The target is a ferredoxin from Sphingomonadaceae: MAAHRQCVETATYAIGQDRSAESAKRIAILLDCAELCQVTANSMLRKSSQHALLCEACARLCENCAEACLSKDSDAVMRNCATICRDCARACRDMASMRM

The starting binder is a nanobody, numbered sequentially along its chain: QVQLQESGGGLVQAGGSLRLSCTVSGRISSTAVMGWFRQAAGKGREFVAAMIWINDWTYHTDSVKGRFTISKDSAKNTMYLQMNSLKPEDTAVYYCAHLAEFDLPFPRGNYDNWGQGTQVTVSS

Modelled complex:
């Protein structure tokens, strides 16, 4: 599952569940992560000279997103999103260190 | 629609080399990923290597790293798998696969189109 799509779907899911301030912060991080994952993938497809910078930022944001999804009350939807975000963060770190 | 045809399989002694080819009919988009998979008798299909078509970014699974190299010839619409230092455990049917849109994380399983496969047999 693409990390961009997973974050959008999870944000939509979260909007329907809980209107707390903590949930709103989680939704904002999910949407930020979704945006950056798409931008980063497009930058790699273009062979952008800035891919390392974008990959580094994407890795950090995906980690923050995974942490935001995980709590002691996390359900299967949130845990699945965290797994995908952590996989994406690892991939982004590998790609950030590559010379194009 | 993209159609894939593998070739280059065969029988080889352990320590030997083979080069597999995957010829693609149809247009390969700038966002595409091409991959190699293998399936040993009685086992599930496993990921071997993949590349982002437009920019040659490649990934190899750990068990083949250093021995197998994925590459392409875009003029011939052909992907290759150079397999060196072959071992009996590399014996499998090898498949090429196509996915129209790269995204993160790098895909390891759910490709859109698959070839028919080519047998690689490594004798001891």
């Amino acid at each position: 599952m693409a990390a961009h799509r997973q974050c959008v779907e999870t944000a939509t899911y979260a909007i329907g569940q809980d209107r707390s301030a903590e949930s709103a912060k989680r939704i904002a991080i999910l949407l930020d992560c979704a945006e950056l994952c798409q931008v980063t993938a497009n930058s790699m497809l273009r062979k952008s000279s800035q891919h390392a910078l974008l990959c580094e930022a994407c890795a950090r944001l995906c980690e923050n997103c995974a942490e935001a999804c995980l709590s002691k009350d996390s359900d299967a939807v949130m845990r699945n999103c965290a797994t995908i975000c952590r996989d994406c963060a690892r991939a982004c770190r590998d790609m950030a260190s590559m010379r194009m | 629609q993209v159609q894939l045809q593998e070739s280059g399989g065969g029988l080889v002694q352990a320590g030997g080399s083979l080069r597999l080819s995957c010829t693609v009919s149809g247009r390969i988009s700038s966002t595409a990923v091409m991959g190699w998979f293998r399936q040993a008798a009685g086992k599930g299909r496993e990921f071997v290597a993949a590349m982002i078509w437009i920019n040659d970014w490649t990934y190899h699974t750990d068990s083949v790293k250093g021995r197998f190299t994925i590459s392409k010839d875009s003029a011939k619409n052909t992907m290759y798998l150079q397999m060196n230092s072959l071992k009996p455990e590399d014996t499998a049917v090898y498949y090429c696969a196509h996915l129209a849109e790269f995204d993160l994380p790098f895909p390891r399983g759910n490709y859109d189109n698959w070839g028919q496969g080519t047998q690689v047999t490594v004798s001891s």

All structures and outcomes here are computed predictions, not experimental measurements.

## Candidate 1: position 104

Binder Leu104, in CDR3, packs against target Thr40 and Cys88 and forms a backbone hydrogen bond with Ala3. What would you expect from p.Leu104Phe?

Expect roughly unchanged predicted binding, so the starting design remains the baseline. The ring also reaches target Ala41, Met44, Ala91 and Cys92, but the Ala3 bond disappears. Gain and loss may cancel.

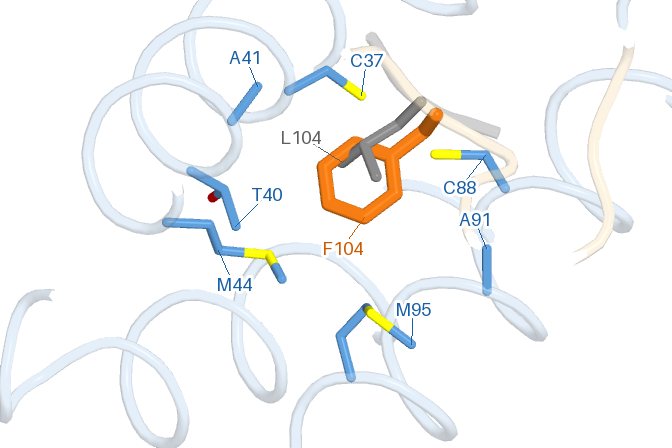
The p.Leu104Phe site with target Thr40, Met44 and Cys88; in all close-ups, old side chains are gray, new ones orange and target residues blue. In every panel, a dashed line is a polar contact in that particular model; the text follows the consensus of the predictions, so the two can differ.

## Candidate 2: positions 102 and 104

In CDR3, Phe102 rests on target Ala41 and Leu45, and Leu104 on Thr40 and Cys88. Do p.Phe102Leu and p.Leu104Tyr together damage binding?

They do; predicted binding suffers, and no reliable pose emerges. Burying tyrosine's hydroxyl could be costly, but this pair alone cannot separate the mutations.

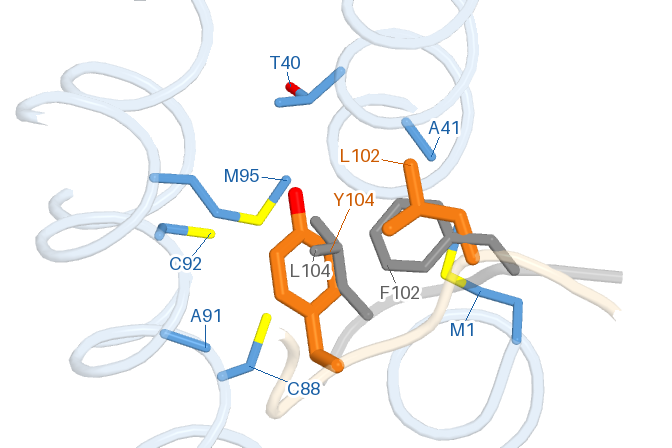
Mutations p.Phe102Leu and p.Leu104Tyr with target Thr40, Ala41, Cys88 and Met95.

## Candidate 3: position 55

Asn55, in CDR2, hydrogen-bonds to the backbone of target Met44 and leans on Lys47. Is p.Asn55Ile an upgrade or a downgrade?

A predicted downgrade, with the binder's placement uncertain. Isoleucine's side chain cannot hydrogen-bond, which probably removes an anchor.

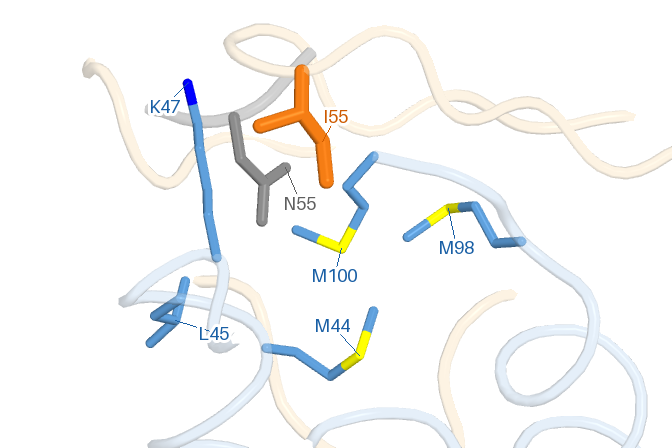
Mutation p.Asn55Ile with target Met44, Leu45 and Lys47.

## Candidate 4: position 105

Pro105, in CDR3, lies against target Asp87 and Cys88. How does p.Pro105Met affect recognition of the target?

Predicted recognition improves greatly, and this becomes the baseline. Met105 keeps the same partners, so the changes lie elsewhere. Binder Trp57 now hydrogen-bonds to the target's Arg99 backbone, Tyr59 bonds to target Asp94, and Phe102 reaches target Met95, while contacts with target Ala2 and Ala3 are lost. Removing proline's backbone constraint may let the binder settle better.

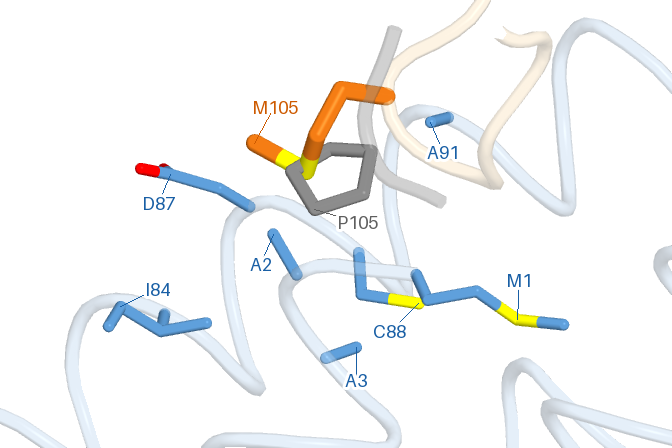
Mutation p.Pro105Met with target Ile84, Asp87 and Cys88.

## Candidate 5: positions 57 and 58

In CDR2, Trp57 contacts target Met44, Lys47, His51, Met98 and Met100 and bonds to the Arg99 backbone, while Thr58 only grazes Met98. What would you expect from p.Trp57Tyr with p.Thr58Phe?

Expect much weaker predicted binding, with no dependable pose. Losing the broad indole ring is a plausible cause, though the added phenylalanine could also interfere.

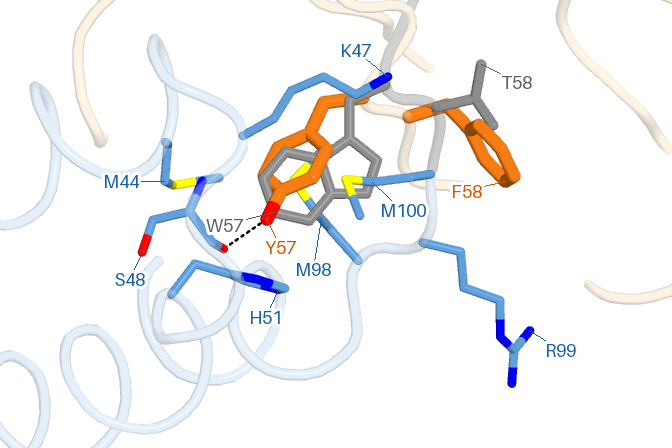
Mutations p.Trp57Tyr and p.Thr58Phe with target Met44, His51, Met98 and Arg99.

## Candidate 6: position 102

Binder Phe102 now touches target Ala41, Met44, Leu45 and Met95. Does p.Phe102Leu alone harm binding?

It doesn't; predicted binding improves, and the mutation joins the baseline. Leucine keeps these contacts except Met95, while binder Thr31, Ile52 and Arg108 gain packing on target Leu45, Met44 and Arg90, respectively. A smaller hydrophobic side chain may allow a closer fit. This casts suspicion on Tyr104 in candidate 2, although the baseline differed.

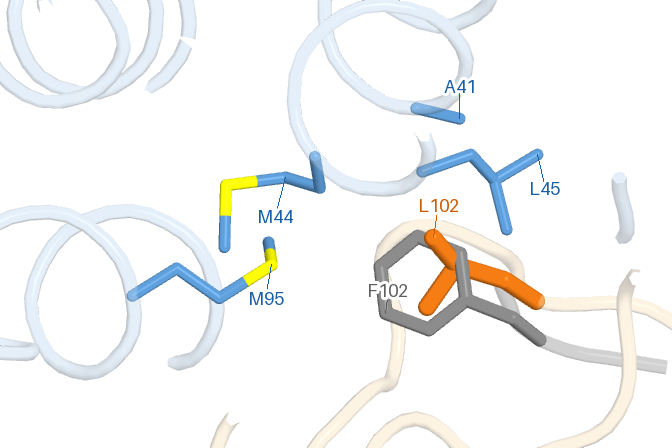
Mutation p.Phe102Leu with target Ala41, Met44, Leu45 and Met95.

## Candidate 7: positions 59 and 102

Tyr59, in CDR2, hydrogen-bonds to target Asp94 and packs on Met98; Leu102 covers target Ala41, Met44 and Leu45. Is p.Tyr59Trp with p.Leu102Val an upgrade or a downgrade?

A downgrade, by prediction. Trp59 touches target Met95 and Met98 but drops the Asp94 bond, and the shorter valine reaches only Leu45. Binder Trp57 also loses its bond to target Arg99. Either mutation could be responsible.

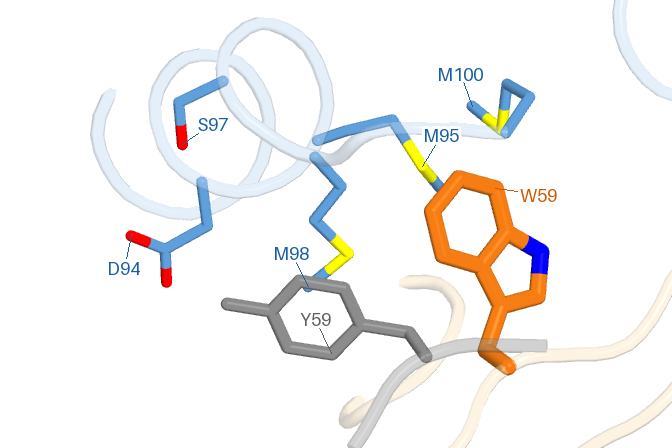
Mutation p.Tyr59Trp with target Asp94, Met95 and Met98.

## Candidate 8: position 59

The baseline still has Tyr59 against target Asp94 and Met98. What does p.Tyr59Trp do to recognition by itself?

Predicted recognition suffers. The indole lies on target Met44 and Met100 without bonding to Asp94, and binder Trp57 and Phe106 lose contact with target Met98. In this setting, the larger ring seems to unsettle its neighbours. Valine is therefore not needed to explain candidate 7.

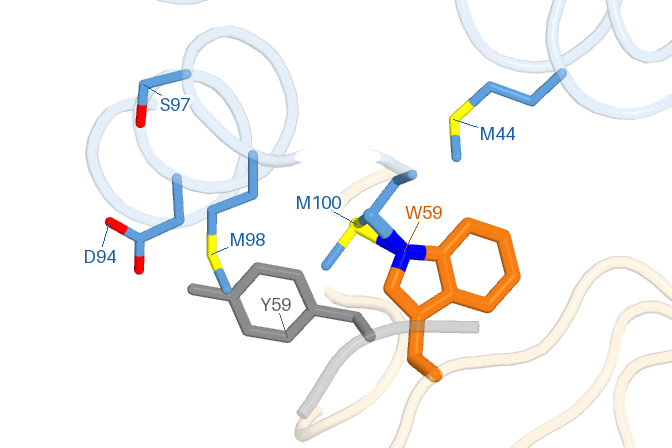
Mutation p.Tyr59Trp with target Met44, Asp94, Met98 and Met100.

## Candidate 9: position 104

Binder Leu104 sits among target Cys37, Thr40, Ala41, Cys58, Cys88, Cys92 and Met95. What would you expect from p.Leu104Thr?

Expect about the same predicted binding; the baseline keeps leucine. Threonine retains target Cys37, Thr40, Ala41 and Cys92, though the hydrogen bonds from binder Trp57 and Tyr59 disappear. This pocket apparently accepts quite different sizes, but the contacts do not explain why those losses cost so little.

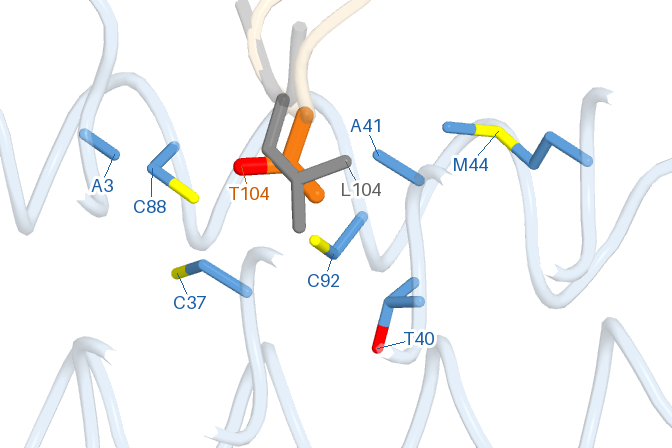
Mutation p.Leu104Thr with target Cys37, Thr40, Ala41 and Cys92.

## Candidate 10: positions 55 and 108

Binder Asn55 bonds to the backbone of target Met44 and Leu45. Arg108, in CDR3, forms a salt bridge with target Asp94 and lies near the like-charged Arg90. Do p.Asn55His and p.Arg108Gly impair binding?

They do; predicted binding suffers badly. Histidine preserves the backbone bonds, and binder Asp56 gains a salt bridge with target Lys47, but Gly108 makes no lasting contact. Losing arginine is the likelier cause, though neither mutation is tested alone.

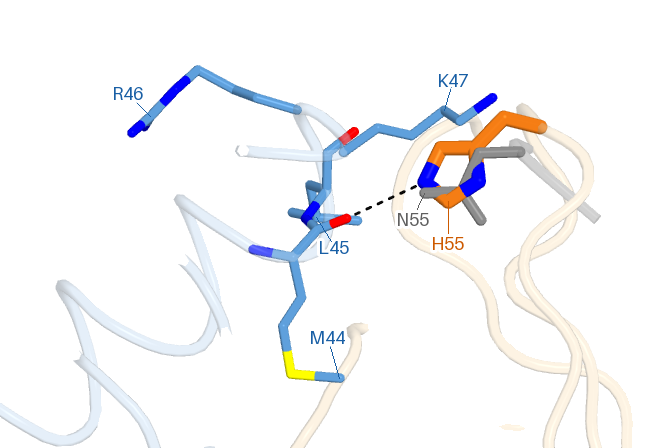
Mutation p.Asn55His with target Met44, Leu45 and Lys47.

## Candidate 11: positions 55 and 59

Binder Asn55 holds the target's Met44 and Leu45 backbone, and Tyr59 bonds to target Asp94. Is p.Asn55Arg with p.Tyr59Leu an upgrade or a downgrade?

A large predicted downgrade, without a trustworthy pose. Arginine would bring positive charge near target Lys47, and leucine cannot bond to Asp94. Either or both may matter.

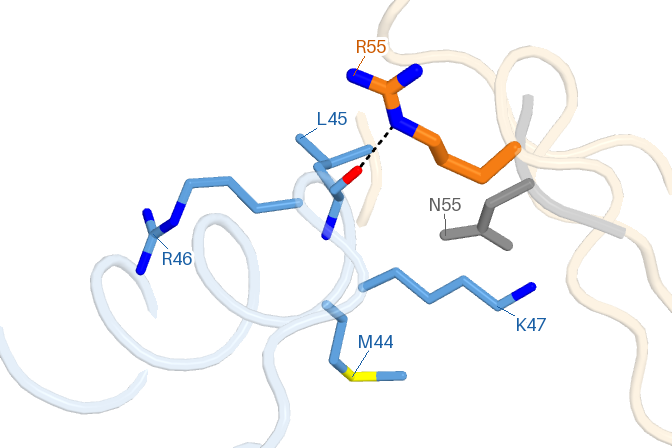
Mutation p.Asn55Arg with target Met44, Leu45, Arg46 and Lys47.

## Candidate 12: position 30

Ser30, in CDR1, only brushes target Leu45. How does p.Ser30Tyr affect recognition?

Predicted recognition falls sharply. Tyrosine also just brushes Leu45, yet binder Tyr59 and Pro107 lose contacts with target Asp94, and Arg108 stops packing on target Arg90. The local contacts do not explain this; an indirect change in loop shape is possible.

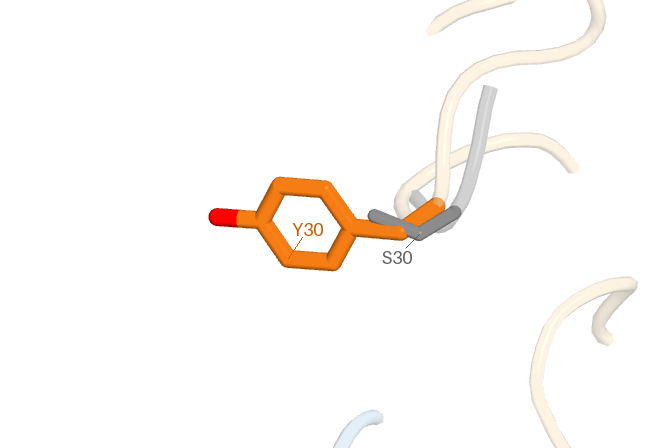
Mutation p.Ser30Tyr, with no target residue near enough to be drawn.

## Candidate 13: position 55

Binder Asn55 packs on target Lys47 while bonding to the Met44 and Leu45 backbone. What would you expect from p.Asn55Asp?

Expect far weaker predicted binding and no settled pose. Aspartate has nearly the same shape but cannot donate a side-chain hydrogen bond. The target probably presents backbone carbonyls here, which need a donor, and the nearby lysine does not seem to compensate.

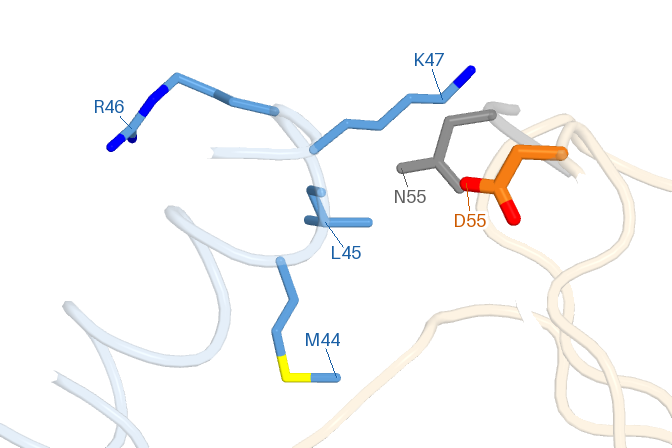
Mutation p.Asn55Asp with target Met44, Leu45 and Lys47.

## Candidate 14: positions 104 and 110

In CDR3, Leu104 occupies the pocket around target Cys37, Cys88 and Cys92, while Asn110 scarcely meets target Ala2. Do p.Leu104Gly and p.Asn110Gly hurt binding?

They do; predicted binding drops steeply. Gly104 only skims target Cys88 and Ala91, and Gly110 has no stable partner. An emptied pocket is a likely cause, though both glycines could also loosen the loop.

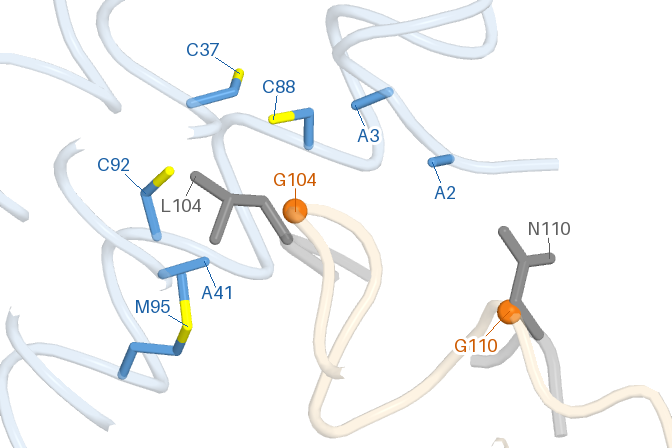
Mutations p.Leu104Gly and p.Asn110Gly with target Ala2, Cys37, Cys88 and Cys92.

## Candidate 15: positions 101 and 110

In CDR3, Glu101 rests against target Met1, and Asn110 lightly touches Ala2. Is p.Glu101Tyr with p.Asn110Phe an upgrade or a downgrade?

A major predicted downgrade. Neither ring finds a steady partner, and binder Phe106 and Pro107 lose target Met98 and Asp94, respectively. The pair may distort CDR3, but the blame cannot be divided.

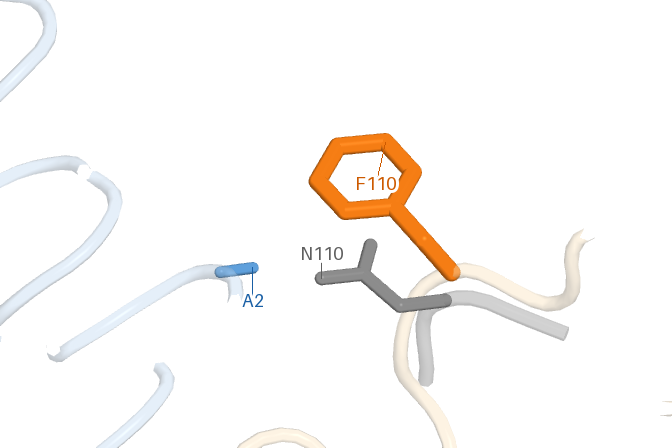
Mutation p.Asn110Phe with target Ala2.

## Candidate 16: position 103

Asp103, in CDR3, packs on target Met1 and hydrogen-bonds to the Ala2 backbone. What does p.Asp103Gly do to recognition?

Predicted recognition suffers greatly, and the pose becomes uncertain. Glycine removes the side chain and adds flexibility, which may destabilise the stretch that carries Leu102 and Leu104.

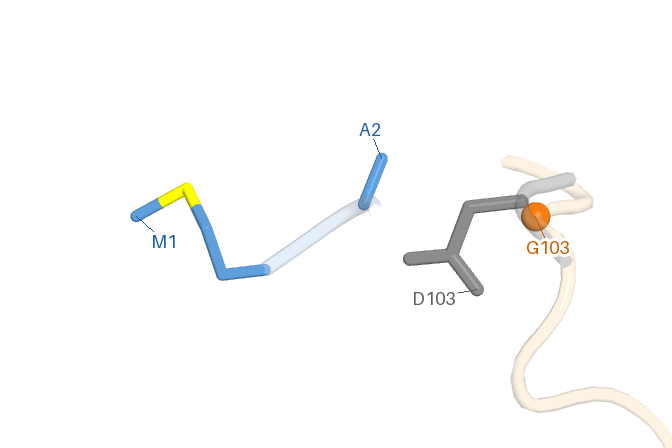
Mutation p.Asp103Gly with target Met1 and Ala2.

## Candidate 17: positions 59 and 107

Binder Tyr59 contacts target Asp94 and Met98, and Pro107, in CDR3, also touches Asp94. What would you expect from p.Tyr59Trp with p.Pro107Leu?

Expect stronger predicted binding; both mutations enter the baseline. Trp59 packs on target Met44, Met95, Met98 and Arg99 and bonds to the Met95 backbone, while Leu107 covers Asp94, Met95 and Met98. Binder Thr58 and His60 form backbone hydrogen bonds with target Met100 and Met98, respectively, as Trp57 gives up some contacts.

Trp59 alone was unfavourable on the same baseline, so leucine changes the result, perhaps by completing a hydrophobic cluster around the methionines. Whether leucine would help without tryptophan is untested.

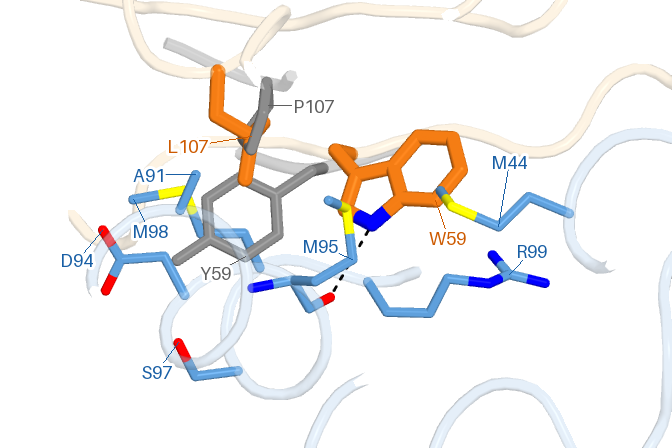
Mutations p.Tyr59Trp and p.Pro107Leu with target Met44, Asp94, Met95 and Met98.

## Candidate 18: positions 104 and 110

Binder Leu104 now packs on target Cys37, Thr40, Ala41 and Cys88, and Asn110 bonds to the target's Met1 backbone. Do p.Leu104Thr and p.Asn110Tyr weaken binding?

They don't; predicted binding improves, and both are carried forward. Thr104 contacts target Cys37, Thr40 and Cys92. Tyr110 packs against and hydrogen-bonds to target Asp87, which binder Arg108 also reaches, and Met105 gains target Ala3 and Ile84.

Threonine was neutral earlier, and tyrosine has the hydroxyl that Phe110 lacked, so the Asp87 bond is a plausible source of the gain. Neither mutation is isolated on this baseline, however.

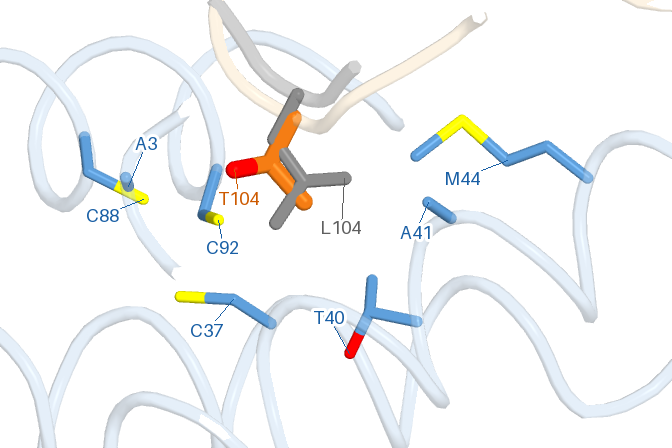
Mutation p.Leu104Thr with target Cys37, Thr40 and Cys92.

## Candidate 19: position 107

Binder Leu107 lies on target Ala91, Asp94, Met95 and Met98. Is p.Leu107Trp an upgrade or a downgrade?

A large predicted downgrade, so leucine stays. Tryptophan touches the same residues, but binder Phe47 loses target Met98, and Thr58 loses its backbone bond with target Met100. The bulkier ring probably displaces the target's tail.

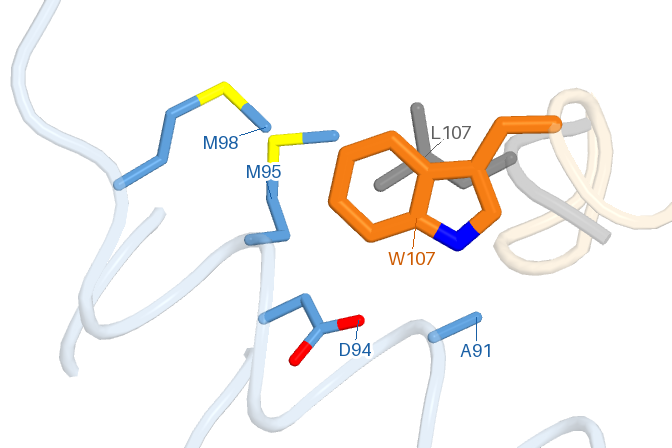
Mutation p.Leu107Trp with target Ala91, Asp94, Met95 and Met98.

## What this target wants

The best design is candidate 18, which carries p.Tyr59Trp, p.Phe102Leu, p.Leu104Thr, p.Pro105Met, p.Pro107Leu and p.Asn110Tyr. It has a confidently modelled interface and is predicted to bind far better than the start.

Its sequence is: QVQLQESGGGLVQAGGSLRLSCTVSGRISSTAVMGWFRQAAGKGREFVAAMIWINDWTWHTDSVKGRFTISKDSAKNTMYLQMNSLKPEDTAVYYCAHLAELDTMFLRGYYDNWGQGTQVTVSS

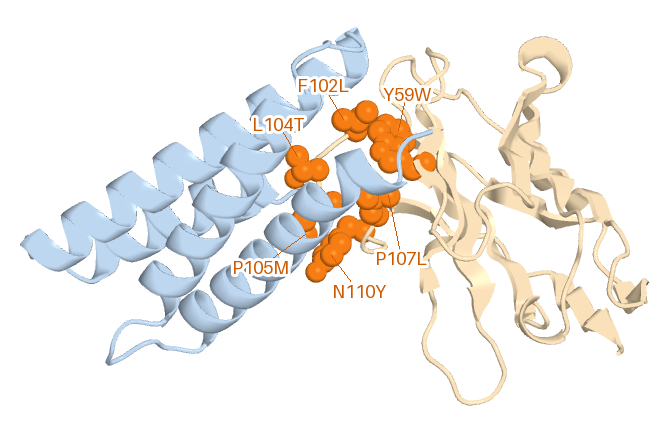
The final complex, with the target pale blue, the binder pale orange and side chains that differ from the start as orange spheres.

The predictions favor fitted hydrophobic packing on the target's helices and methionine-rich tail. That means leucine at binder 102 against target Ala41, Met44 and Leu45, and methionine at 105 against target Ile84, Asp87 and Cys88. Trp57 is best kept, and Trp59 is favored together with Leu107, around target Met95 and Met98. Position 104 tolerates threonine, leucine or phenylalanine in the cysteine-lined pocket.

Around this core, the predictions favor well-placed polar groups: a neutral hydrogen-bond donor, asparagine, at binder 55 for the target's Met44 and Leu45 backbone, and Arg108 and Tyr110 for target Asp87. Binder Thr58, His60 and Lys65 hold the target's tail through its backbone.

They disfavor isoleucine or aspartate at 55, glycine at 103, tyrosine at 30, tryptophan at 107, and Trp59 while 107 is still proline. Glycines at 104, 108 and 110 also look risky, though they appear only in paired mutations.